Researcher: A lone histidine sits in a loop at the edge of this otherwise helical site. The target is a LysR substrate binding domain protein from Limosilactobacillus, and the binder is a nanobody, numbered sequentially along its chain.

The target: MDTRVLKYFLTVANTNNITKAAKQLHITQPTLSRQIMELERELDVALFDRTQRQLQLTKAGVLFQQRATTLLQLVDQTKDDLHQQEKELVGSVNLGCVASLASPFHDEDGQRLSKGVSGCPL

The starting nanobody: QVQLVESGGGLVQTGDSLRLSCAASGRSSRNLPMGWFRQAPGKERELVAAINLLLEVTYYADFAKGRFTISRDNAKNMLYLRMSSLKPEDTAVYYCAAHASLLGMEKVDDYVYWGQGTQVTVSS

Computed backbone of the complex, before any changes:
């Protein structure tokens, strides 16, 4: 189970139409259908009720929709947090390398720091 | 809080291309569905195109398919609408908008953040 299949599942859930979802995702409907069925096998539950004319979520599908949305938000928030941390670390090095004891640069003796550059070398 | 500022509108001739830009502020807007709407005089606001980066999906109105391209620059937090083969009927105020939630893209009532609009005028 990966973020790609979570996006596939959420797109199908949002459209209630696997053909429309496949068009939005720019993949074929058979590929999308197979990925959804593989997800359901991995989770050992049905996420969609296919007995009705319109595709609908099961109870497990509704729960999974909530959880998959949270998981994707957490992945994106984690990427943002790491990017923001990198900006703050670069700013600290520019203000004073000595003050950046948790520097991302490995320095064997911790003495030589120079800015934005190989000057804080390993 | 999300703020949206459009630019790139203007007067062009039939058949020209034009790229609209929307600067979004606030990193929390990064994954909200965003879209371009347009409103011609005396008409209701209509969806042109939308993009959901979290799901990696796009939507285009029928009149926009094949002529317009929505895109997003994540590094600059910019939303774009590239319009080609412009026609006089594309004359409208174009609005950048952001959705209230991470799912859905199509309902105008679900868009809660709006720019001030940029005028596009296509002359014959």
């Amino acid at each position: 189970m990966d973020t790609r299949v979570l996006k596939y599942f959420l797109t199908v859930a949002n459209t209630n139409n696997i053909t429309k979802a496949a068009k939005q995702l720019h993949i074929t409907q058979p590929t999308l259908s197979r990925q959804i069925m593989e997800l359901e096998r991995e989770l050992d539950v049905a996420l969609f009720d296919r007995t009705q004319r319109q595709l609908q979520l099961t109870k497990a599908g509704v729960l999974f929709q909530q959880r998959a949305t949270t998981l994707l938000q957490l992945v994106d928030q984690t990427k943002d947090d790491l990017h923001q941390q990198e900006k703050e670390l670069v700013g600290s090095v520019n203000l004073g390398c000595v003050a950046s004891l948790a520097s991302p640069f490995h320095d064997e003796d911790g003495q030589r720091l120079s800015k934005g550059v190989s000057g804080c070398p390993l | 809080q999300v703020q949206l500022v459009e630019s790139g509108g203007g007067l062009v001739q039939t058949g020209d291309s034009l790229r609209l830009s929307c600067a979004a502020s606030g990193r929390s807007s990064r994954n909200l569905p965003m879209g371009w709407f347009r409103q011609a005089p005396g008409k209701e606001r209509e969806l042109v195109a939308a993009i959901n980066l979290l799901l990696e999906v796009t939507y285009y109105a029928d009149f926009a398919k094949g002529r317009f391209t929505i895109s997003r620059d994540n590094a600059k937090n910019m939303l774009y609408l590239r319009m080609s083969s412009l026609k006089p009927e594309d004359t409208a105020v174009y609005y950048c908008a952001a959705h209230a939630s991470l799912l859905g893209m199509e309902k105008v009532d679900d868009y809660v953040y709006w720019g001030q609009g940029t005028q596009v005028t296509v002359s014959s």

Modeller: Every structure and outcome here is a prediction, with no binding measurements behind it. The nanobody's CDR1 meets the target's acidic D76 and D80, CDR2 reaches from K7 and L10 to Q24, L25 and L72, and CDR3 touches K20, Q65 and Q73. Each step is compared with the incumbent, the best design so far.

Researcher: The first step is L54->V/V57->I in CDR2. The binder's L54 rests on the target's L72, and V57 on Q24 and L25. What happens?

Modeller: The variant ranks worse, and its position on the target is uncertain. Both mutations keep hydrophobic character, so shape may matter here, though either could be responsible.

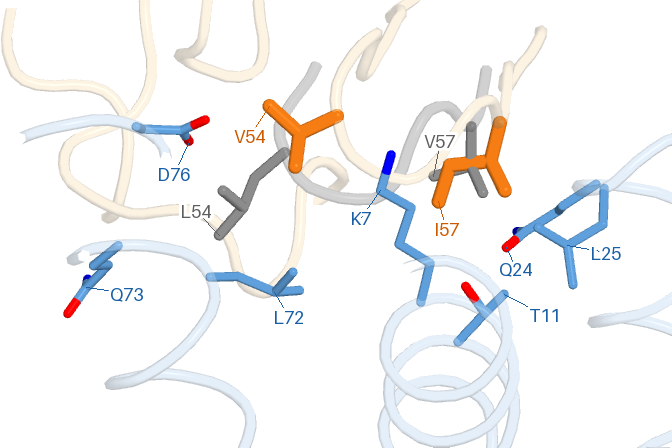
L54->V/V57->I near target L72, Q24 and L25, with old side chains gray, new ones orange and target residues blue. The close-ups each come from a single predicted structure, whose polar contacts are dashed; the text follows the consensus of the predictions, so the two can differ.

Researcher: What about L55->M/G104->T? In CDR2, L55 lies against the target's L10, while G104 in CDR3 grazes N14.

Modeller: It is predicted to bind far more weakly, with no reliable placement. Methionine may fit L10 less snugly, or threonine may restrict a backbone that glycine leaves flexible.

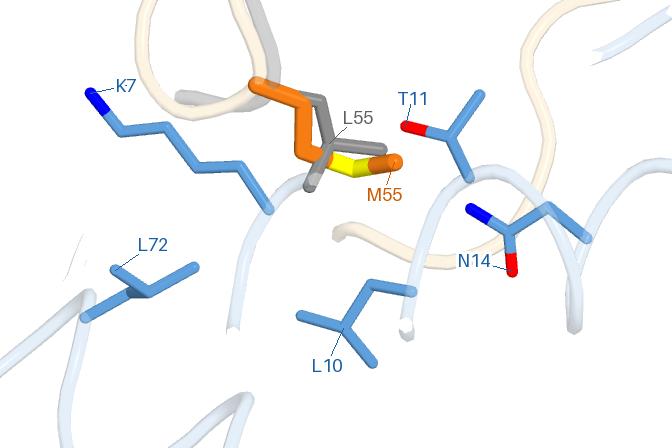
L55->M beside target K7, L10 and T11.

Researcher: And L54->Y/L55->R, replacing the leucines that touch the target's L72 and L10?

Modeller: That ranks far worse, and no convincing complex emerges. Arginine would bring positive charge to a hydrophobic spot near the target's K7, a plausible penalty, but tyrosine's share is unknown.

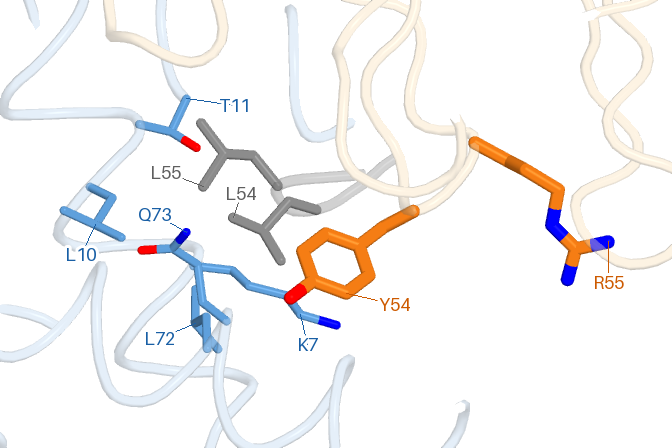
L54->Y/L55->R laid onto the earlier design's pose, near target K7, L10 and L72.

Researcher: In CDR3, L102->G/G104->R changes the leucine on the target's Q73 and the glycine near N14. How does it fare?

Modeller: It is predicted to be roughly neutral, so the incumbent stays. G102 has no stable contact and R104 only brushes N14. The binder's N31 lets go of D76, while L54 picks up D76 and L55 picks up K7. Those gains may offset the losses.

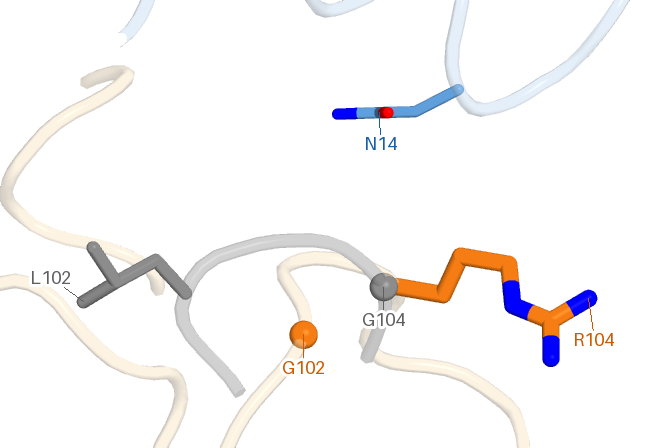
L102->G/G104->R near target N14, with the old binder laid onto the new pose.

Researcher: Next is E56->L/L102->M. The binder's E56 packs against K7 and forms a salt bridge with it, and L102 touches Q73.

Modeller: It underperforms badly in silico and has no dependable binding geometry. Leucine cannot pair with lysine's charge. Since removing the side chain at 102 is tolerated in the previous step, I suspect the lost acid more.

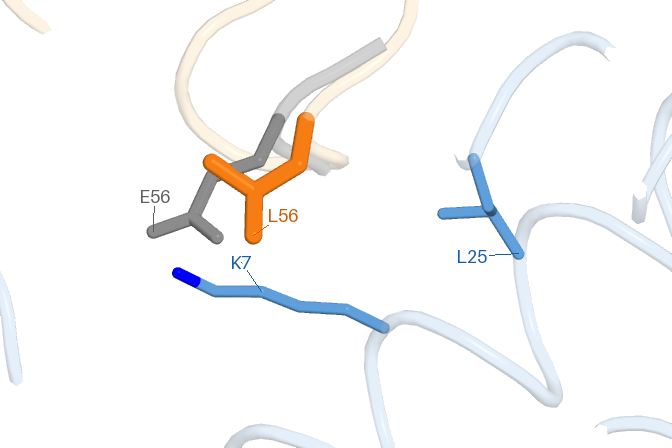
E56->L beside target K7 and L25.

Researcher: What does M105->L/E106->T do in CDR3? M105 hardly reaches the target's Q24, and E106 has a salt bridge to K20.

Modeller: It is predicted to bind far more tightly and becomes the incumbent. L105 now packs against Q24, while T106 only skims K20 and Q24. In CDR2, V57 gains T11, and T58 forms a backbone-to-backbone hydrogen bond with Q24; in CDR1, N31 loses its packing on D76. Closer seating around Q24 apparently outweighs the salt bridge, though neither mutation can take the credit alone.

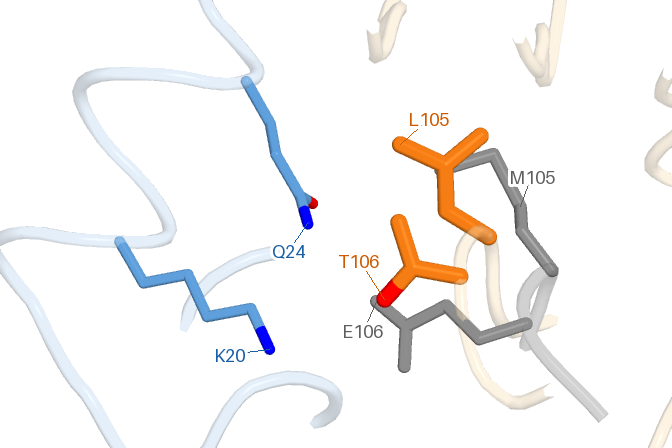
M105->L/E106->T beside target K20 and Q24.

Researcher: On that new background, how does L54->V/L102->F do? The old leucines contact the target's L72 and Q73, respectively.

Modeller: It ranks far worse. F102 spreads over T69, L72 and Q73, but V54 leaves L72 for D76. Trading a hydrophobic partner for an acid may cost more than the ring provides.

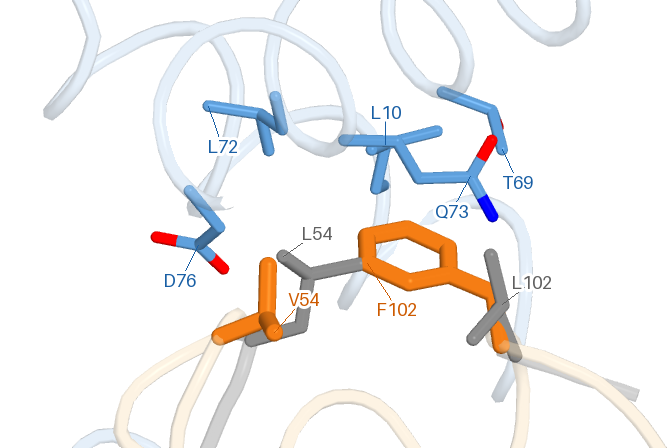
L54->V/L102->F among target T69, L72, Q73 and D76.

Researcher: Consider L105->A/T106->E. L105 sits on the target's Q24, and T106 lightly touches K20 and Q24.

Modeller: The pair is predicted to be strongly deleterious. E106 restores the K20 salt bridge, but A105 makes no lasting contact and the nanobody shifts. Although L102 gains T69, V57 loses T11 and L25, and T58 loses its backbone bond. The salt bridge seems a poor substitute for close seating at Q24.

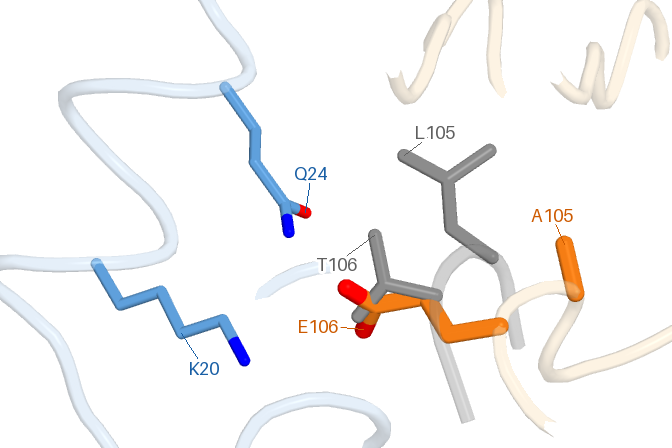
L105->A/T106->E beside target K20 and Q24.

Researcher: What about L54->E/V57->Y? L54 contacts the target's L72, and V57 nestles among T11, Q24 and L25.

Modeller: It is predicted to bind much more weakly, with no trustworthy pose. Glutamate could be repelled by the target's D76, and tyrosine may be too large for valine's niche.

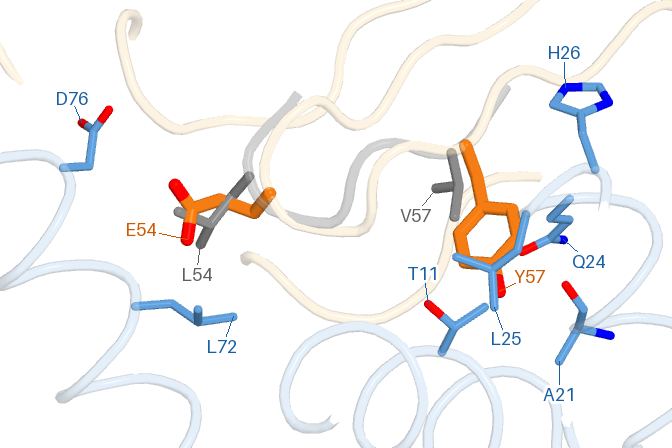
L54->E/V57->Y laid onto the earlier design's pose, near target T11, Q24, L25, L72 and D76.

Researcher: And S28->D/L102->P? S28 in CDR1 has no consistent partner on the target, while L102 leans on Q73.

Modeller: This one underperforms in silico. D28 also lacks a partner, and P102 still meets Q73, so the contacts do not explain the drop. Proline might constrain CDR3 unfavorably.

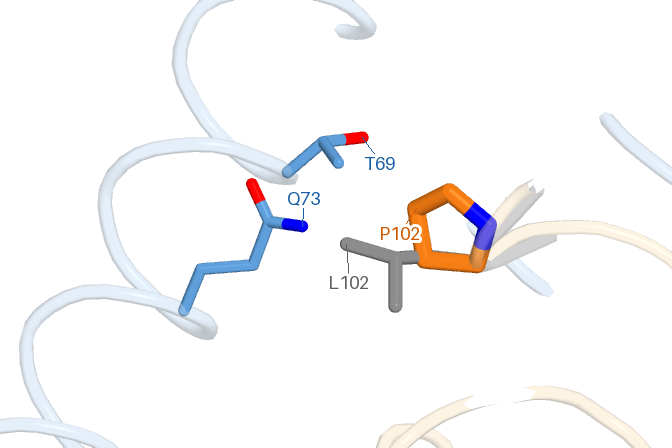
L102->P beside target T69 and Q73.

Researcher: Take L54->I/T58->H. L54 lies on the target's L72. T58 has the backbone bond to Q24 and, in the incumbent, a hydrogen bond to the loop histidine, H26.

Modeller: It ranks far worse. I54 keeps L72 and adds D76, and H58 both hydrogen-bonds to H26 and packs against it. However, the Q24 backbone bond disappears and V57 loses T11. Histidine's bulk may hold this stretch of CDR2 away, though isoleucine could contribute too.

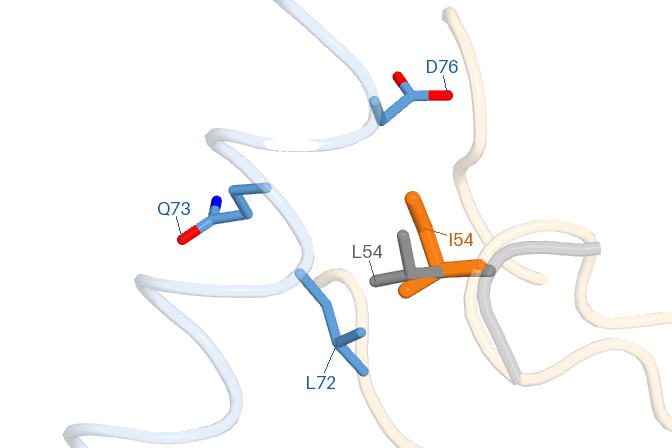
L54->I beside target L72, Q73 and D76.

Researcher: How about L55->G/V57->I? L55 covers the target's L10, and V57 touches T11, Q24 and L25.

Modeller: The variant is predicted to bind far more weakly and cannot be placed with confidence. Glycine offers no side chain to cover L10, and isoleucine may crowd the niche at 57.

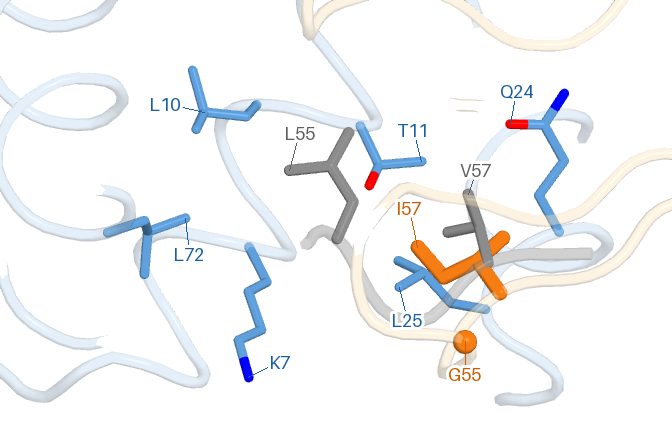
L55->G/V57->I laid onto the earlier design's pose, near target L10, T11, Q24 and L25.

Researcher: What follows from T58->V/L103->F? T58 bonds to the target's Q24 and H26, and L103 in CDR3 rests against Q65.

Modeller: It underperforms by a wide margin in silico. F103 reaches Q65 and T69, but V58 makes neither hydrogen bond, and V57 again loses T11. Valine has threonine's shape without the hydroxyl, which suggests that this group helps position the backbone, although phenylalanine may also disturb the fit.

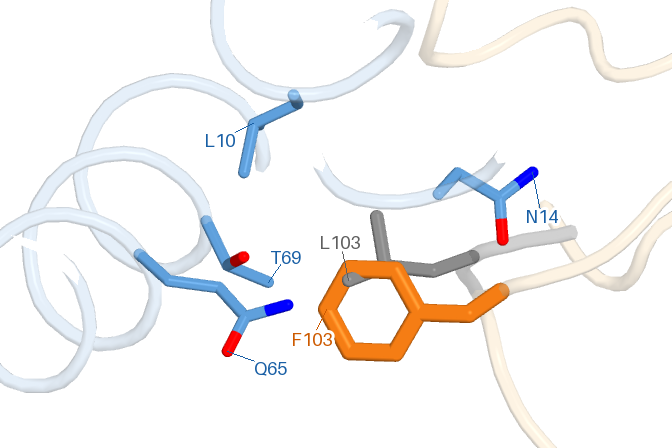
L103->F beside target Q65 and T69.

Researcher: Then N31->F/L55->V. N31 hydrogen-bonds to the target's D76, and L55 contacts L10.

Modeller: Together they are predicted to be highly deleterious. F31 lies against D76 without the hydrogen bond, and V55 touches K7 and L10. A nonpolar ring is probably a poor neighbor for the carboxylate, and the shorter valine may cover L10 less well.

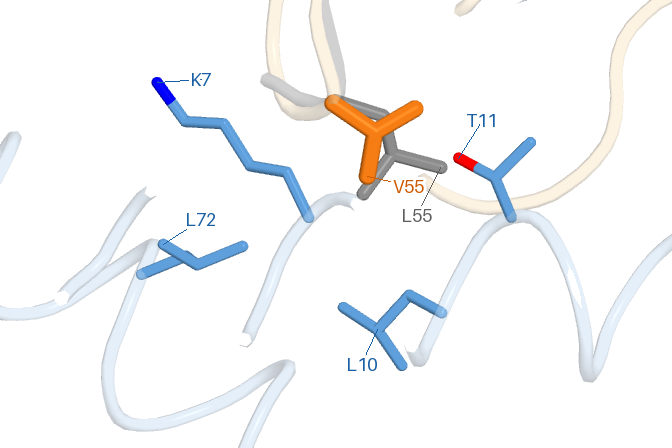
L55->V beside target K7, L10 and T11.

Researcher: What of L103->D/L105->F, at the CDR3 leucines facing the target's Q65 and Q24?

Modeller: It ranks far worse, leaving the pose unresolved. Burying aspartate would be costly, and phenylalanine may be too bulky beside Q24.

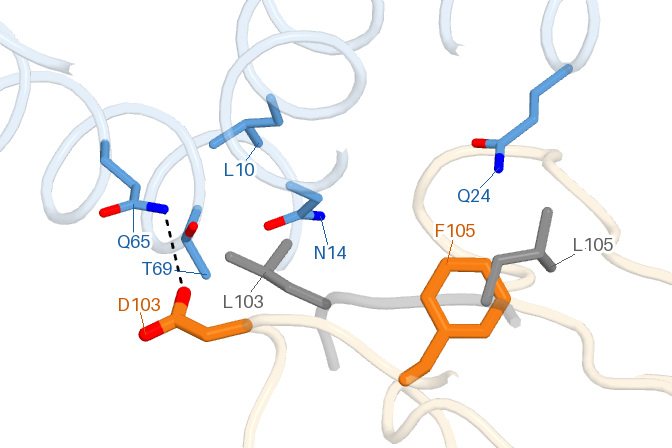
L103->D/L105->F near target N14, Q24 and Q65.

Researcher: And N31->R/L54->Q, where N31 bonds to the target's D76 and L54 meets L72?

Modeller: It is predicted to bind much more weakly, with no credible arrangement on the target. Arginine could in principle pair with D76, but it may be too long, and glutamine gives L72 a polar neighbor.

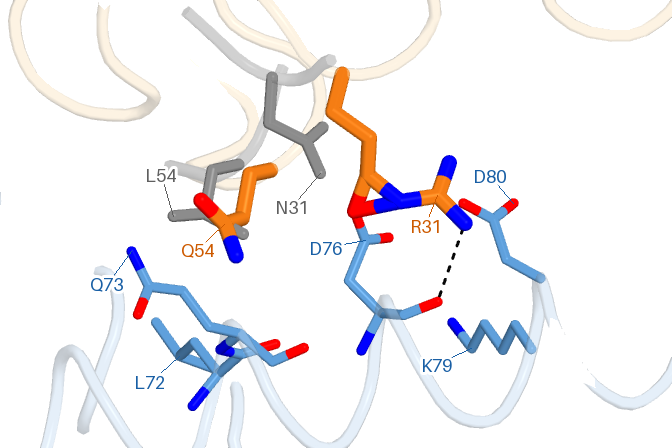
N31->R/L54->Q near target L72, D76 and D80.

Researcher: How does L102->V/L105->T compare? These leucines rest on the target's Q73 and Q24.

Modeller: It ranks far worse. V102 keeps Q73 and L103 gains T69, but T105 leaves Q24 and merely grazes N14. As with alanine, a short side chain at 105 seems unable to supply leucine's packing.

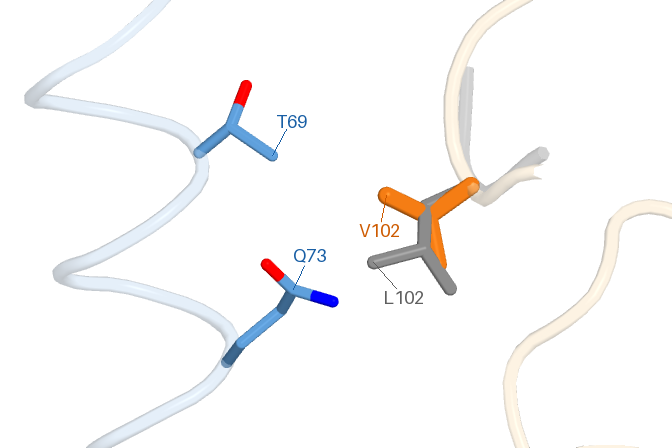
L102->V beside target T69 and Q73.

Researcher: What about L54->F/E56->D? L54 touches the target's L72, and E56 has both packing and a salt bridge with K7.

Modeller: It outperforms the incumbent in silico and takes its place. F54 spans T69, L72 and Q73, while the shorter D56 keeps the salt bridge without the packing. The binder's R30 loses its salt bridge to D76 and its packing on D80. The ring's broader coverage of the helix plausibly helps, but its effect cannot be separated from aspartate's. The earlier tyrosine at 54 comes paired with L55->R, so it does not rule out an aromatic here.

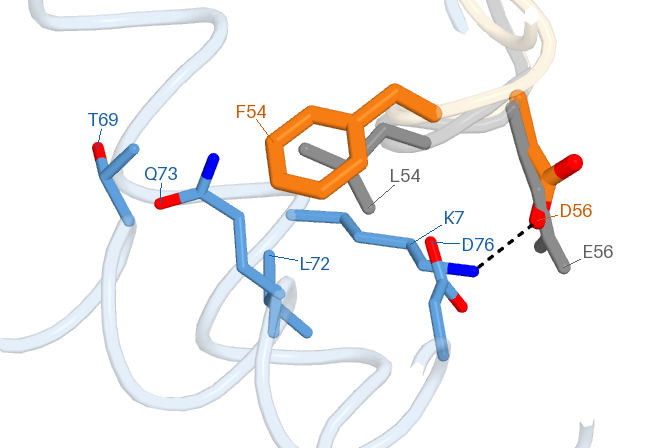
L54->F/E56->D beside target K7, T69, L72 and Q73.

Researcher: Which design is best overall?

Modeller: That one, carrying L54->F/E56->D/M105->L/E106->T. It ranks far better than the start, and its interface is predicted with confidence.

Its sequence: QVQLVESGGGLVQTGDSLRLSCAASGRSSRNLPMGWFRQAPGKERELVAAINLFLDVTYYADFAKGRFTISRDNAKNMLYLRMSSLKPEDTAVYYCAAHASLLGLTKVDDYVYWGQGTQVTVSS

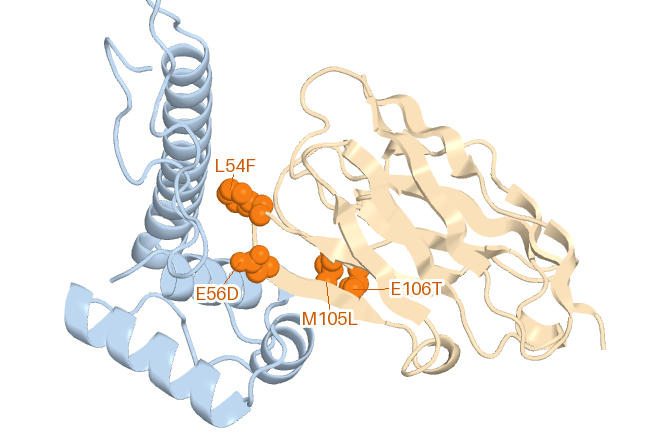
The whole final complex, with the target pale blue, the binder pale orange and side chains that differ from the start as orange spheres.

Researcher: So what does this target want from a binder?

Modeller: The predictions favor a closely fitted CDR2: phenylalanine at 54 across the target's T69, L72 and Q73, leucine at 55 on L10, and an acid at 56 for K7. They favor a compact valine at 57 among T11, Q24 and L25, and threonine at 58, bonded to H26 and to the backbone of Q24. Outside CDR2, they favor leucine at 105 against Q24, paired with threonine at 106, and asparagine at 31 for D76. Leucine at 102 covers Q73 but looks less essential.

Because the mutations come in pairs, the cautions are inferences. The predictions argue against small or strongly polar residues at 54, replacing leucine at 55, removing the charge at 56, enlarging 57 or shortening 105. They also discourage gaining a salt bridge to K20 or extra packing on H26 at the expense of the close fit around Q24.